The target was a DUF4404 family protein from Gammaproteobacteria: MSKERIRELLGQLKEEIRRTDVDDELQAMMGELDADIHGVIENEEDVSAVVDRAKELEADFATRHPAAAGFFREVIDLLVRMGI

The starting binder was a nanobody, numbered sequentially along its chain: QVQLVESGGGVVQTGDSLMLSCTVSGHISSIRWMGWFRQTPRKQREFVAAINTRGAVTIYGNSVKGRFTVSRDNAKNMVYLRMNSLKPEDTAVYFCAVSLGHVRGILDPGGIDYWGQGTQVTVSS

All structures and binding outcomes described here were computed from models of the complex, not measured.

The first round changed the binder from N to Y at position 52, V to I at 57, I to L at 59 and R to Y at 104, giving a far poorer predicted binder. In CDR3, R104 had formed salt bridges with target E25, E56 and D60 and rested on M29. Neutral tyrosine cannot replace that charge pairing, a plausible cost, but the variant could not be placed reliably and the three CDR2 mutations may also have contributed.

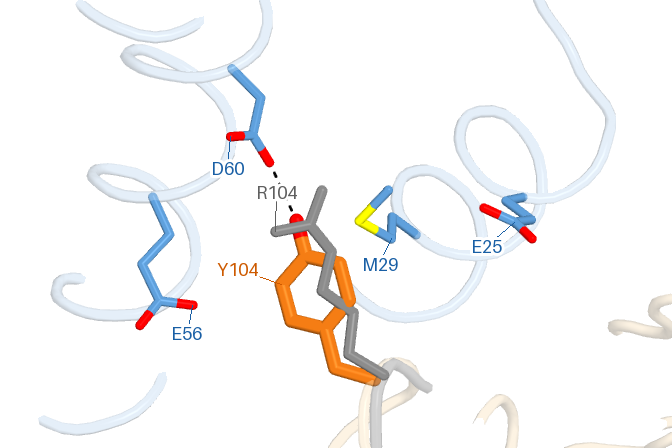
R to Y at position 104 beside target E25, M29, E56 and D60, with the old side chain gray, the new one orange and target residues blue. Throughout, dashed lines are the polar contacts of just the one model drawn; some don't hold up in repeat predictions, and the text doesn't count them.

A to P at position 56 and V to L at 103, again made in the starting design, were predicted to be advantageous, and this variant became the current lead. In CDR3, L103 kept valine's contact with target M29 and backbone hydrogen bond to target E32, while also reaching A28. Position 56 made no stable contact, although proline may have stiffened CDR2. The gain came despite lost contacts elsewhere, including the salt bridge from binder R32 to target E32.

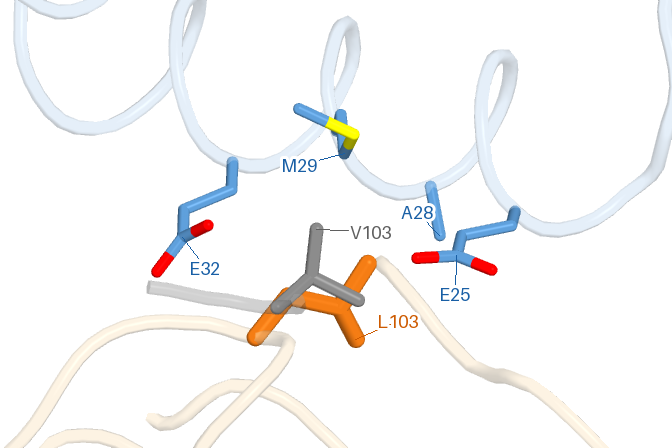
V to L at position 103, with target E25, A28, M29 and E32.

The third round combined I to T at position 28, N to F at 52, H to F at 102 and G to A at 111; the result was a better predicted binder, and all four were carried forward. F52 lay against target E32, which asparagine had only grazed, and F102 added target A49 to histidine's contacts with E32 and R53. Binder R32 regained its lost salt bridge. Positions 28 and 111 made no stable contact, so fuller aromatic packing was a likely, though unisolated, cause.

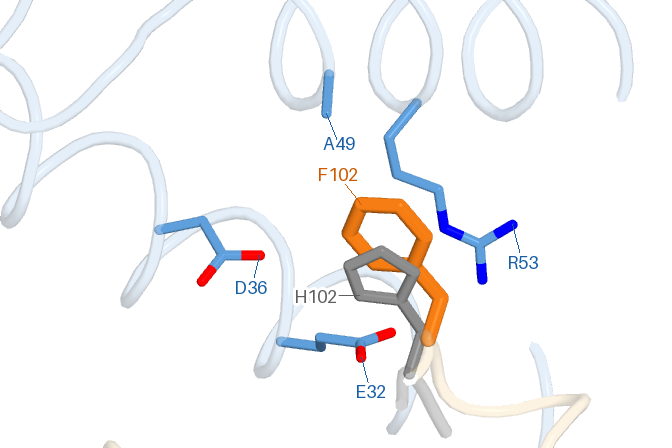
H to F at position 102, with target E32, D36, A49 and R53.

R to E at position 32 with L to M at 103 was predicted to be severely damaging. In CDR1 of the current lead, R32 paired with target E32 and D36, so reversing its charge would be expected to turn attraction into repulsion. No dependable complex emerged to show whether methionine could replace leucine against target A28 and M29.

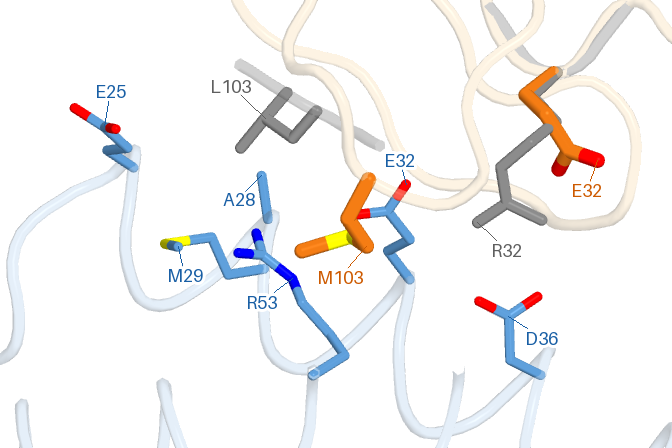
L to M at position 103 and R to E at 32, overlaid on the earlier pose with target E25, A28, M29, E32, D36 and R53.

In the fifth round, R to W at position 32 and F to W at 102 produced a much poorer predicted binder. Tryptophan removed the charge that had engaged target E32 and D36, and at 102 it may have been too bulky for the space beside target A49 and R53. With the binding geometry uncertain, both explanations remained inferences.

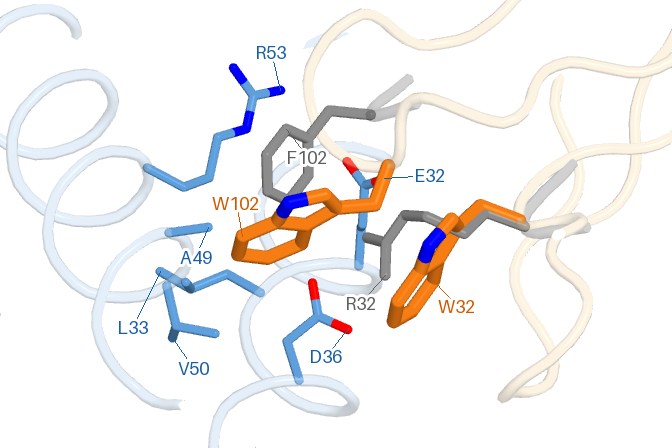
F to W at position 102 and R to W at 32, overlaid on the earlier pose with target E32, L33, D36, A49, V50 and R53.

Next came W to N at position 33 and V to H at 57, which were predicted to be highly damaging. W33 in CDR1 had both hydrogen-bonded to target E32 and pressed against it, while V57 in CDR2 had sat on target A28 and G31. Asparagine offers far less surface than tryptophan, and polar histidine may fit poorly over such small residues. The variant had no trustworthy placement.

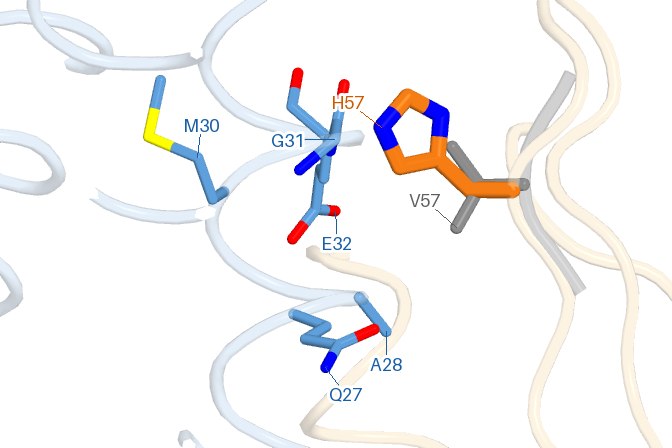
V to H at position 57, overlaid on the earlier pose with target Q27, A28, M30, G31 and E32.

The variant carrying R to S at position 54 and L to N at 107 was a far poorer predicted binder. R54 in CDR2 had formed salt bridges with target D36 and E45, and L107 in CDR3 had leaned on target E25. Short, neutral, polar replacements probably filled neither role, although the complex was too uncertain to inspect.

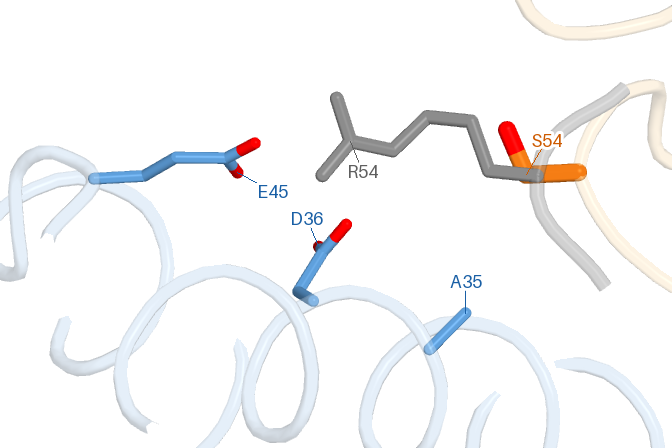
R to S at position 54, with target A35, D36 and E45.

The eighth round introduced F to H at position 52, L to Y at 100, L to V at 103 and D to N at 108, a set predicted to be strongly damaging. V103 no longer reached target A28, and the unchanged F102 lost target A49, undoing packing gained earlier. H52 still met target E32, and positions 100 and 108 had no stable contacts before or after. These modest changes did not fully explain so large a decline.

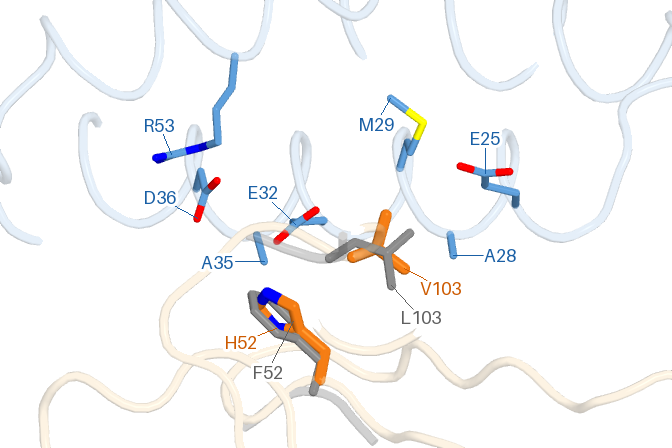
L to V at position 103 and F to H at 52, with target E25, A28, M29, E32, A35, D36 and R53.

R to K at position 32 and L to I at 103 yielded a much poorer predicted binder, with no reliable binding orientation. Both mutations preserved chemical class, which suggested that shape mattered. Lysine lacks the broad guanidinium group with which arginine spanned target E32 and D36, and isoleucine branches nearer the backbone than the leucine that covered target A28 and M29.

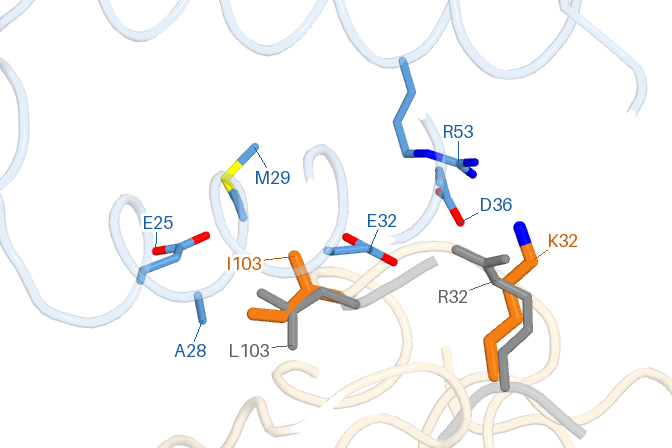
L to I at position 103 and R to K at 32, with target E25, A28, M29, E32, D36 and R53.

F to Y at position 102 and L to F at 107 were predicted to be tolerated, with no clear gain, so the current lead stood. Y102 kept its contacts with target E32 and R53 but lost A49, while F107 rested on target E25 as leucine had. Both sites appeared to have room for a somewhat larger side chain.

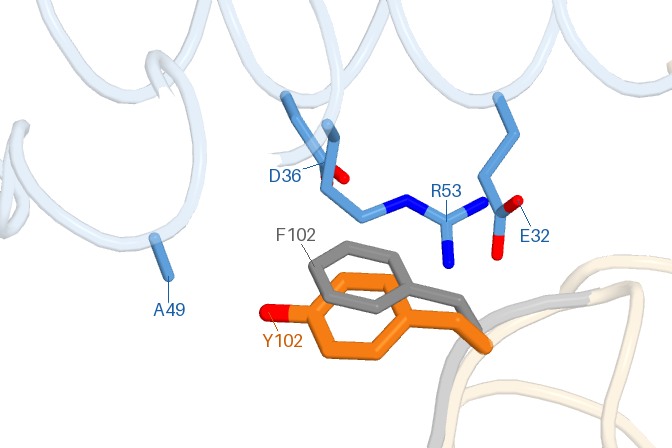
F to Y at position 102, with target E32, D36, A49 and R53.

In the eleventh round, F to E at position 102 and L to Y at 103 were predicted to be severely damaging. E102 still touched target R53 but brought its negative charge close to target E56. Y103 extended to target E25, while binder I59 and L107 lost their contacts with it, and binder R32 approached the positive target R53. Repulsion and displaced packing may have outweighed a regained salt bridge from binder R104 to target E56.

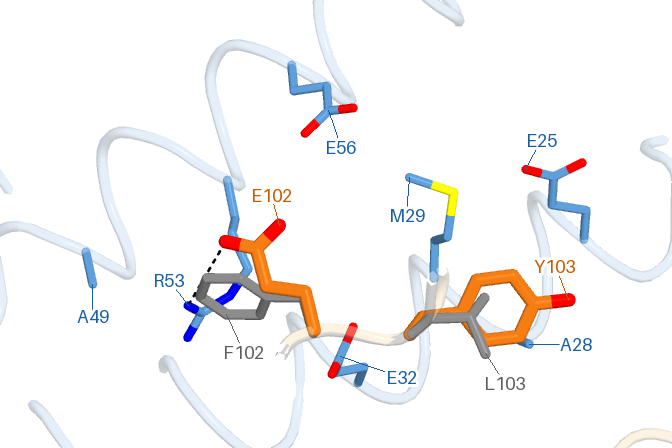
L to Y at position 103 and F to E at 102, with target E25, A28, M29, E32, A49, R53 and E56.

Together, F to S at position 52, R to K at 54, F to H at 102 and P to A at 109 made a poorer predicted binder. The small S52 lost contact with target E32, and H102 gave up target A49 while gaining a hydrogen bond to E32. K54 preserved the salt bridges to target D36 and E45 and added contact with A35; position 109 had no stable partner. Reduced aromatic packing therefore seemed the likeliest cause.

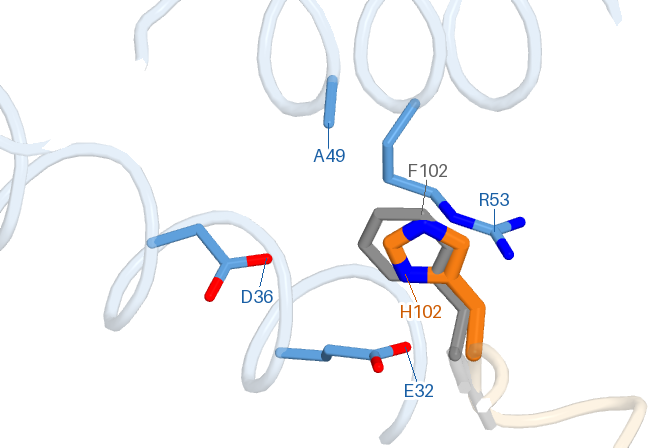
F to H at position 102, with target E32, D36, A49 and R53.

V to T at position 57 with F to Y at 102 left predicted binding essentially unchanged and was not carried forward. Threonine, similar to valine in shape, stayed on target A28 but lost G31. Y102 again lacked the contact with target A49, while binder L103 picked up target E25, so small losses and gains may have balanced.

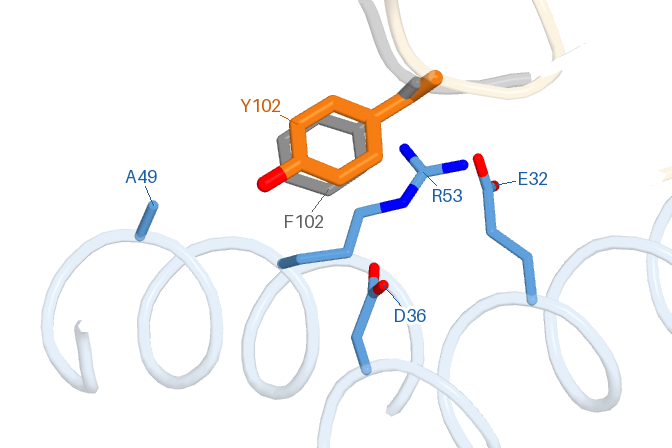
F to Y at position 102, beside target E32, D36, A49 and R53.

The fourteenth round paired G to A at position 55 with F to Y at 102, which was predicted to be advantageous and gave the new current lead. In CDR2, A55 only brushed target A35, as glycine had. Y102 lay against target E32 and R53 and binder L103 gained target E25, just as in the previous round, so contacts did not explain the improvement. Alanine may have restrained the loop, but it was never tested alone.

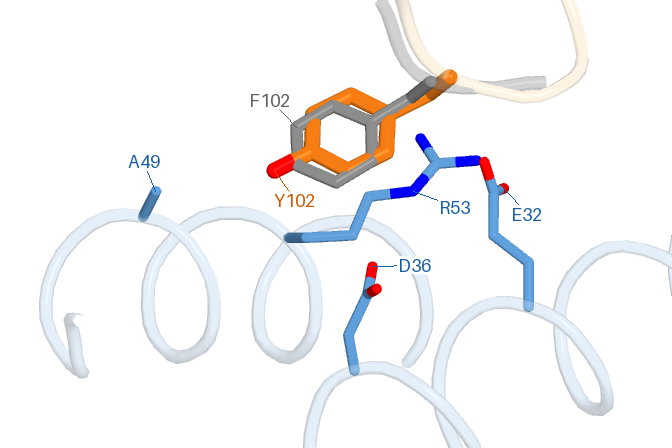
F to Y at position 102, shown with target E32, D36, A49 and R53.

F to Y at position 52, R to H at 54, V to S at 57 and L to Y at 103 gave a far poorer predicted binder that could not be positioned with confidence. Mostly uncharged histidine was unlikely to sustain arginine's salt bridges to target D36 and E45, and serine offered less surface to target A28 and G31. The tyrosines may also have crowded the area around target E32.

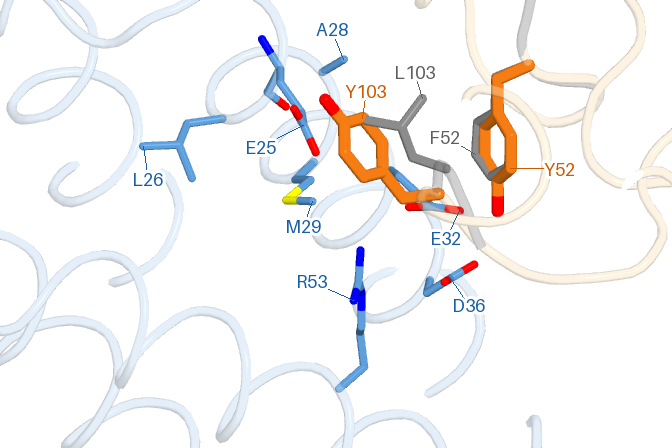
L to Y at position 103 and F to Y at 52, overlaid on the earlier pose with target E25, L26, A28, M29, E32, D36 and R53.

R to K at position 32 and Y to E at 102 were predicted to be damaging. E102 kept its packing and formed a salt bridge with target R53, but K32 lost both of arginine's bridges to target E32 and D36 and sat near the like-charged R53. The new ion pair apparently did not compensate, consistent with the decline in every variant that replaced binder R32.

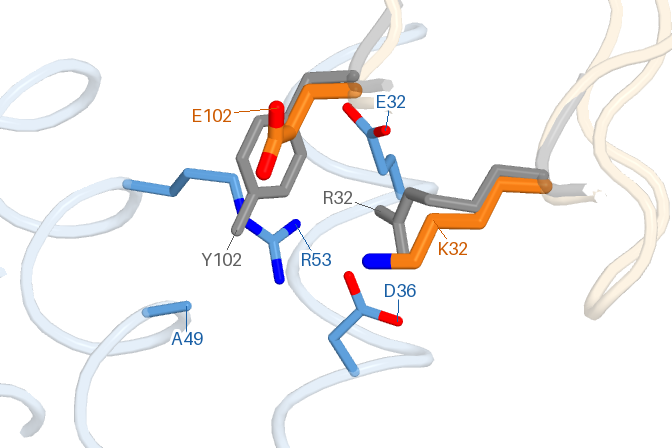
Y to E at position 102 and R to K at 32, with target E32, D36, A49 and R53.

In the seventeenth round, I to L at position 59 and L to I at 107 were predicted to be tolerated, and the current lead was retained. L59 in CDR2 kept target E25 and A28 and added D24, while I107 remained on E25. Hydrophobic bulk seemed to matter more here than exact branching.

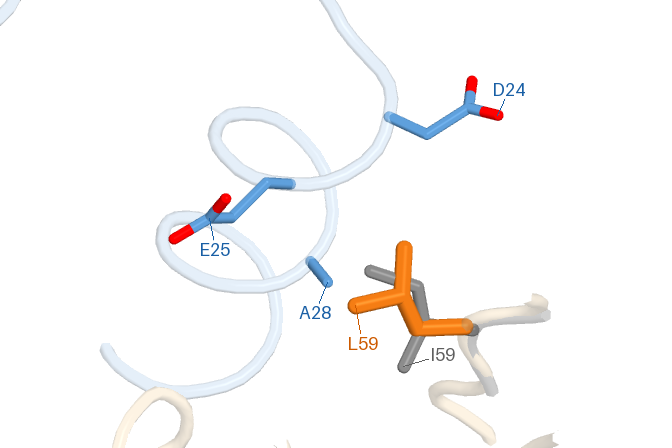
I to L at position 59, with target D24, E25 and A28.

R to L at position 54, V to A at 57, I to T at 59 and L to D at 103 were predicted to be highly damaging, and no credible complex was obtained. L54 could not form salt bridges with target D36 and E45, and the smaller residues at 57 and 59 probably covered target A28 less well. D103 would have placed an acid near target E25 and E32, where leucine had packed.

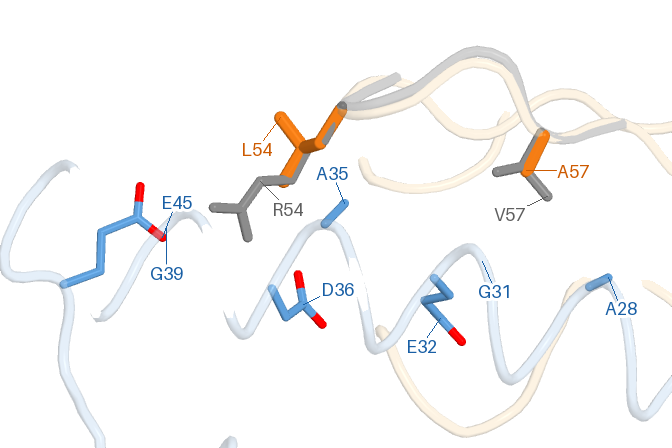
R to L at position 54 and V to A at 57, overlaid on the earlier pose with target A28, G31, E32, A35, D36, G39 and E45.

The best design overall came from the fourteenth round and carried T28, F52, A55, P56, Y102, L103 and A111. It was a far better predicted binder than the starting nanobody, with an interface modeled at moderate confidence.

Its sequence was: QVQLVESGGGVVQTGDSLMLSCTVSGHTSSIRWMGWFRQTPRKQREFVAAIFTRAPVTIYGNSVKGRFTVSRDNAKNMVYLRMNSLKPEDTAVYFCAVSLGYLRGILDPGAIDYWGQGTQVTVSS

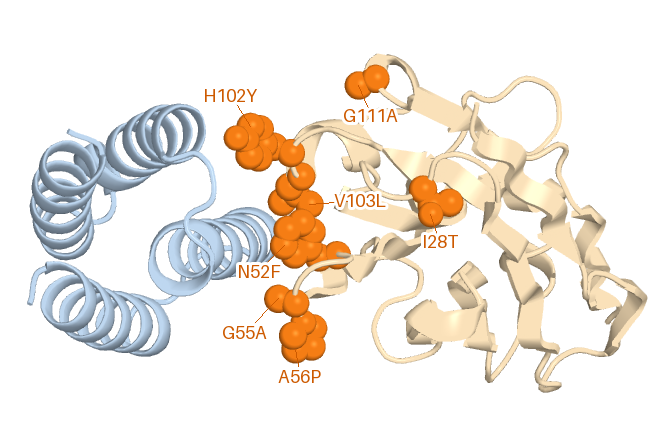
The final complex, with the target pale blue, the binder pale orange and side chains that differ from the start as orange spheres.

The predictions favored a binder that met this acidic, largely helical surface with positive charges around a well-packed center. Binder R32 paired with target E32 and D36, R54 with D36 and E45, R104 with E25 and D60, and framework K65 with D24. Lysine kept the salt bridges at position 54 but not at 32. Aromatic binder residues W33, F52 and F or Y at 102 surrounded target E32, with the last also meeting target R53. Binder L103 covered target E25, A28 and M29 and hydrogen-bonded to E32 through its backbone, supported by V57, I59 and L107, where some similar side chains were tolerated.

The predictions disfavored variants that removed the interface arginines, shrank the aromatic residues, put an acid at binder position 32, 102 or 103, or replaced L103. Because every round combined mutations, these preferences were inferred from recurring patterns rather than established one position at a time.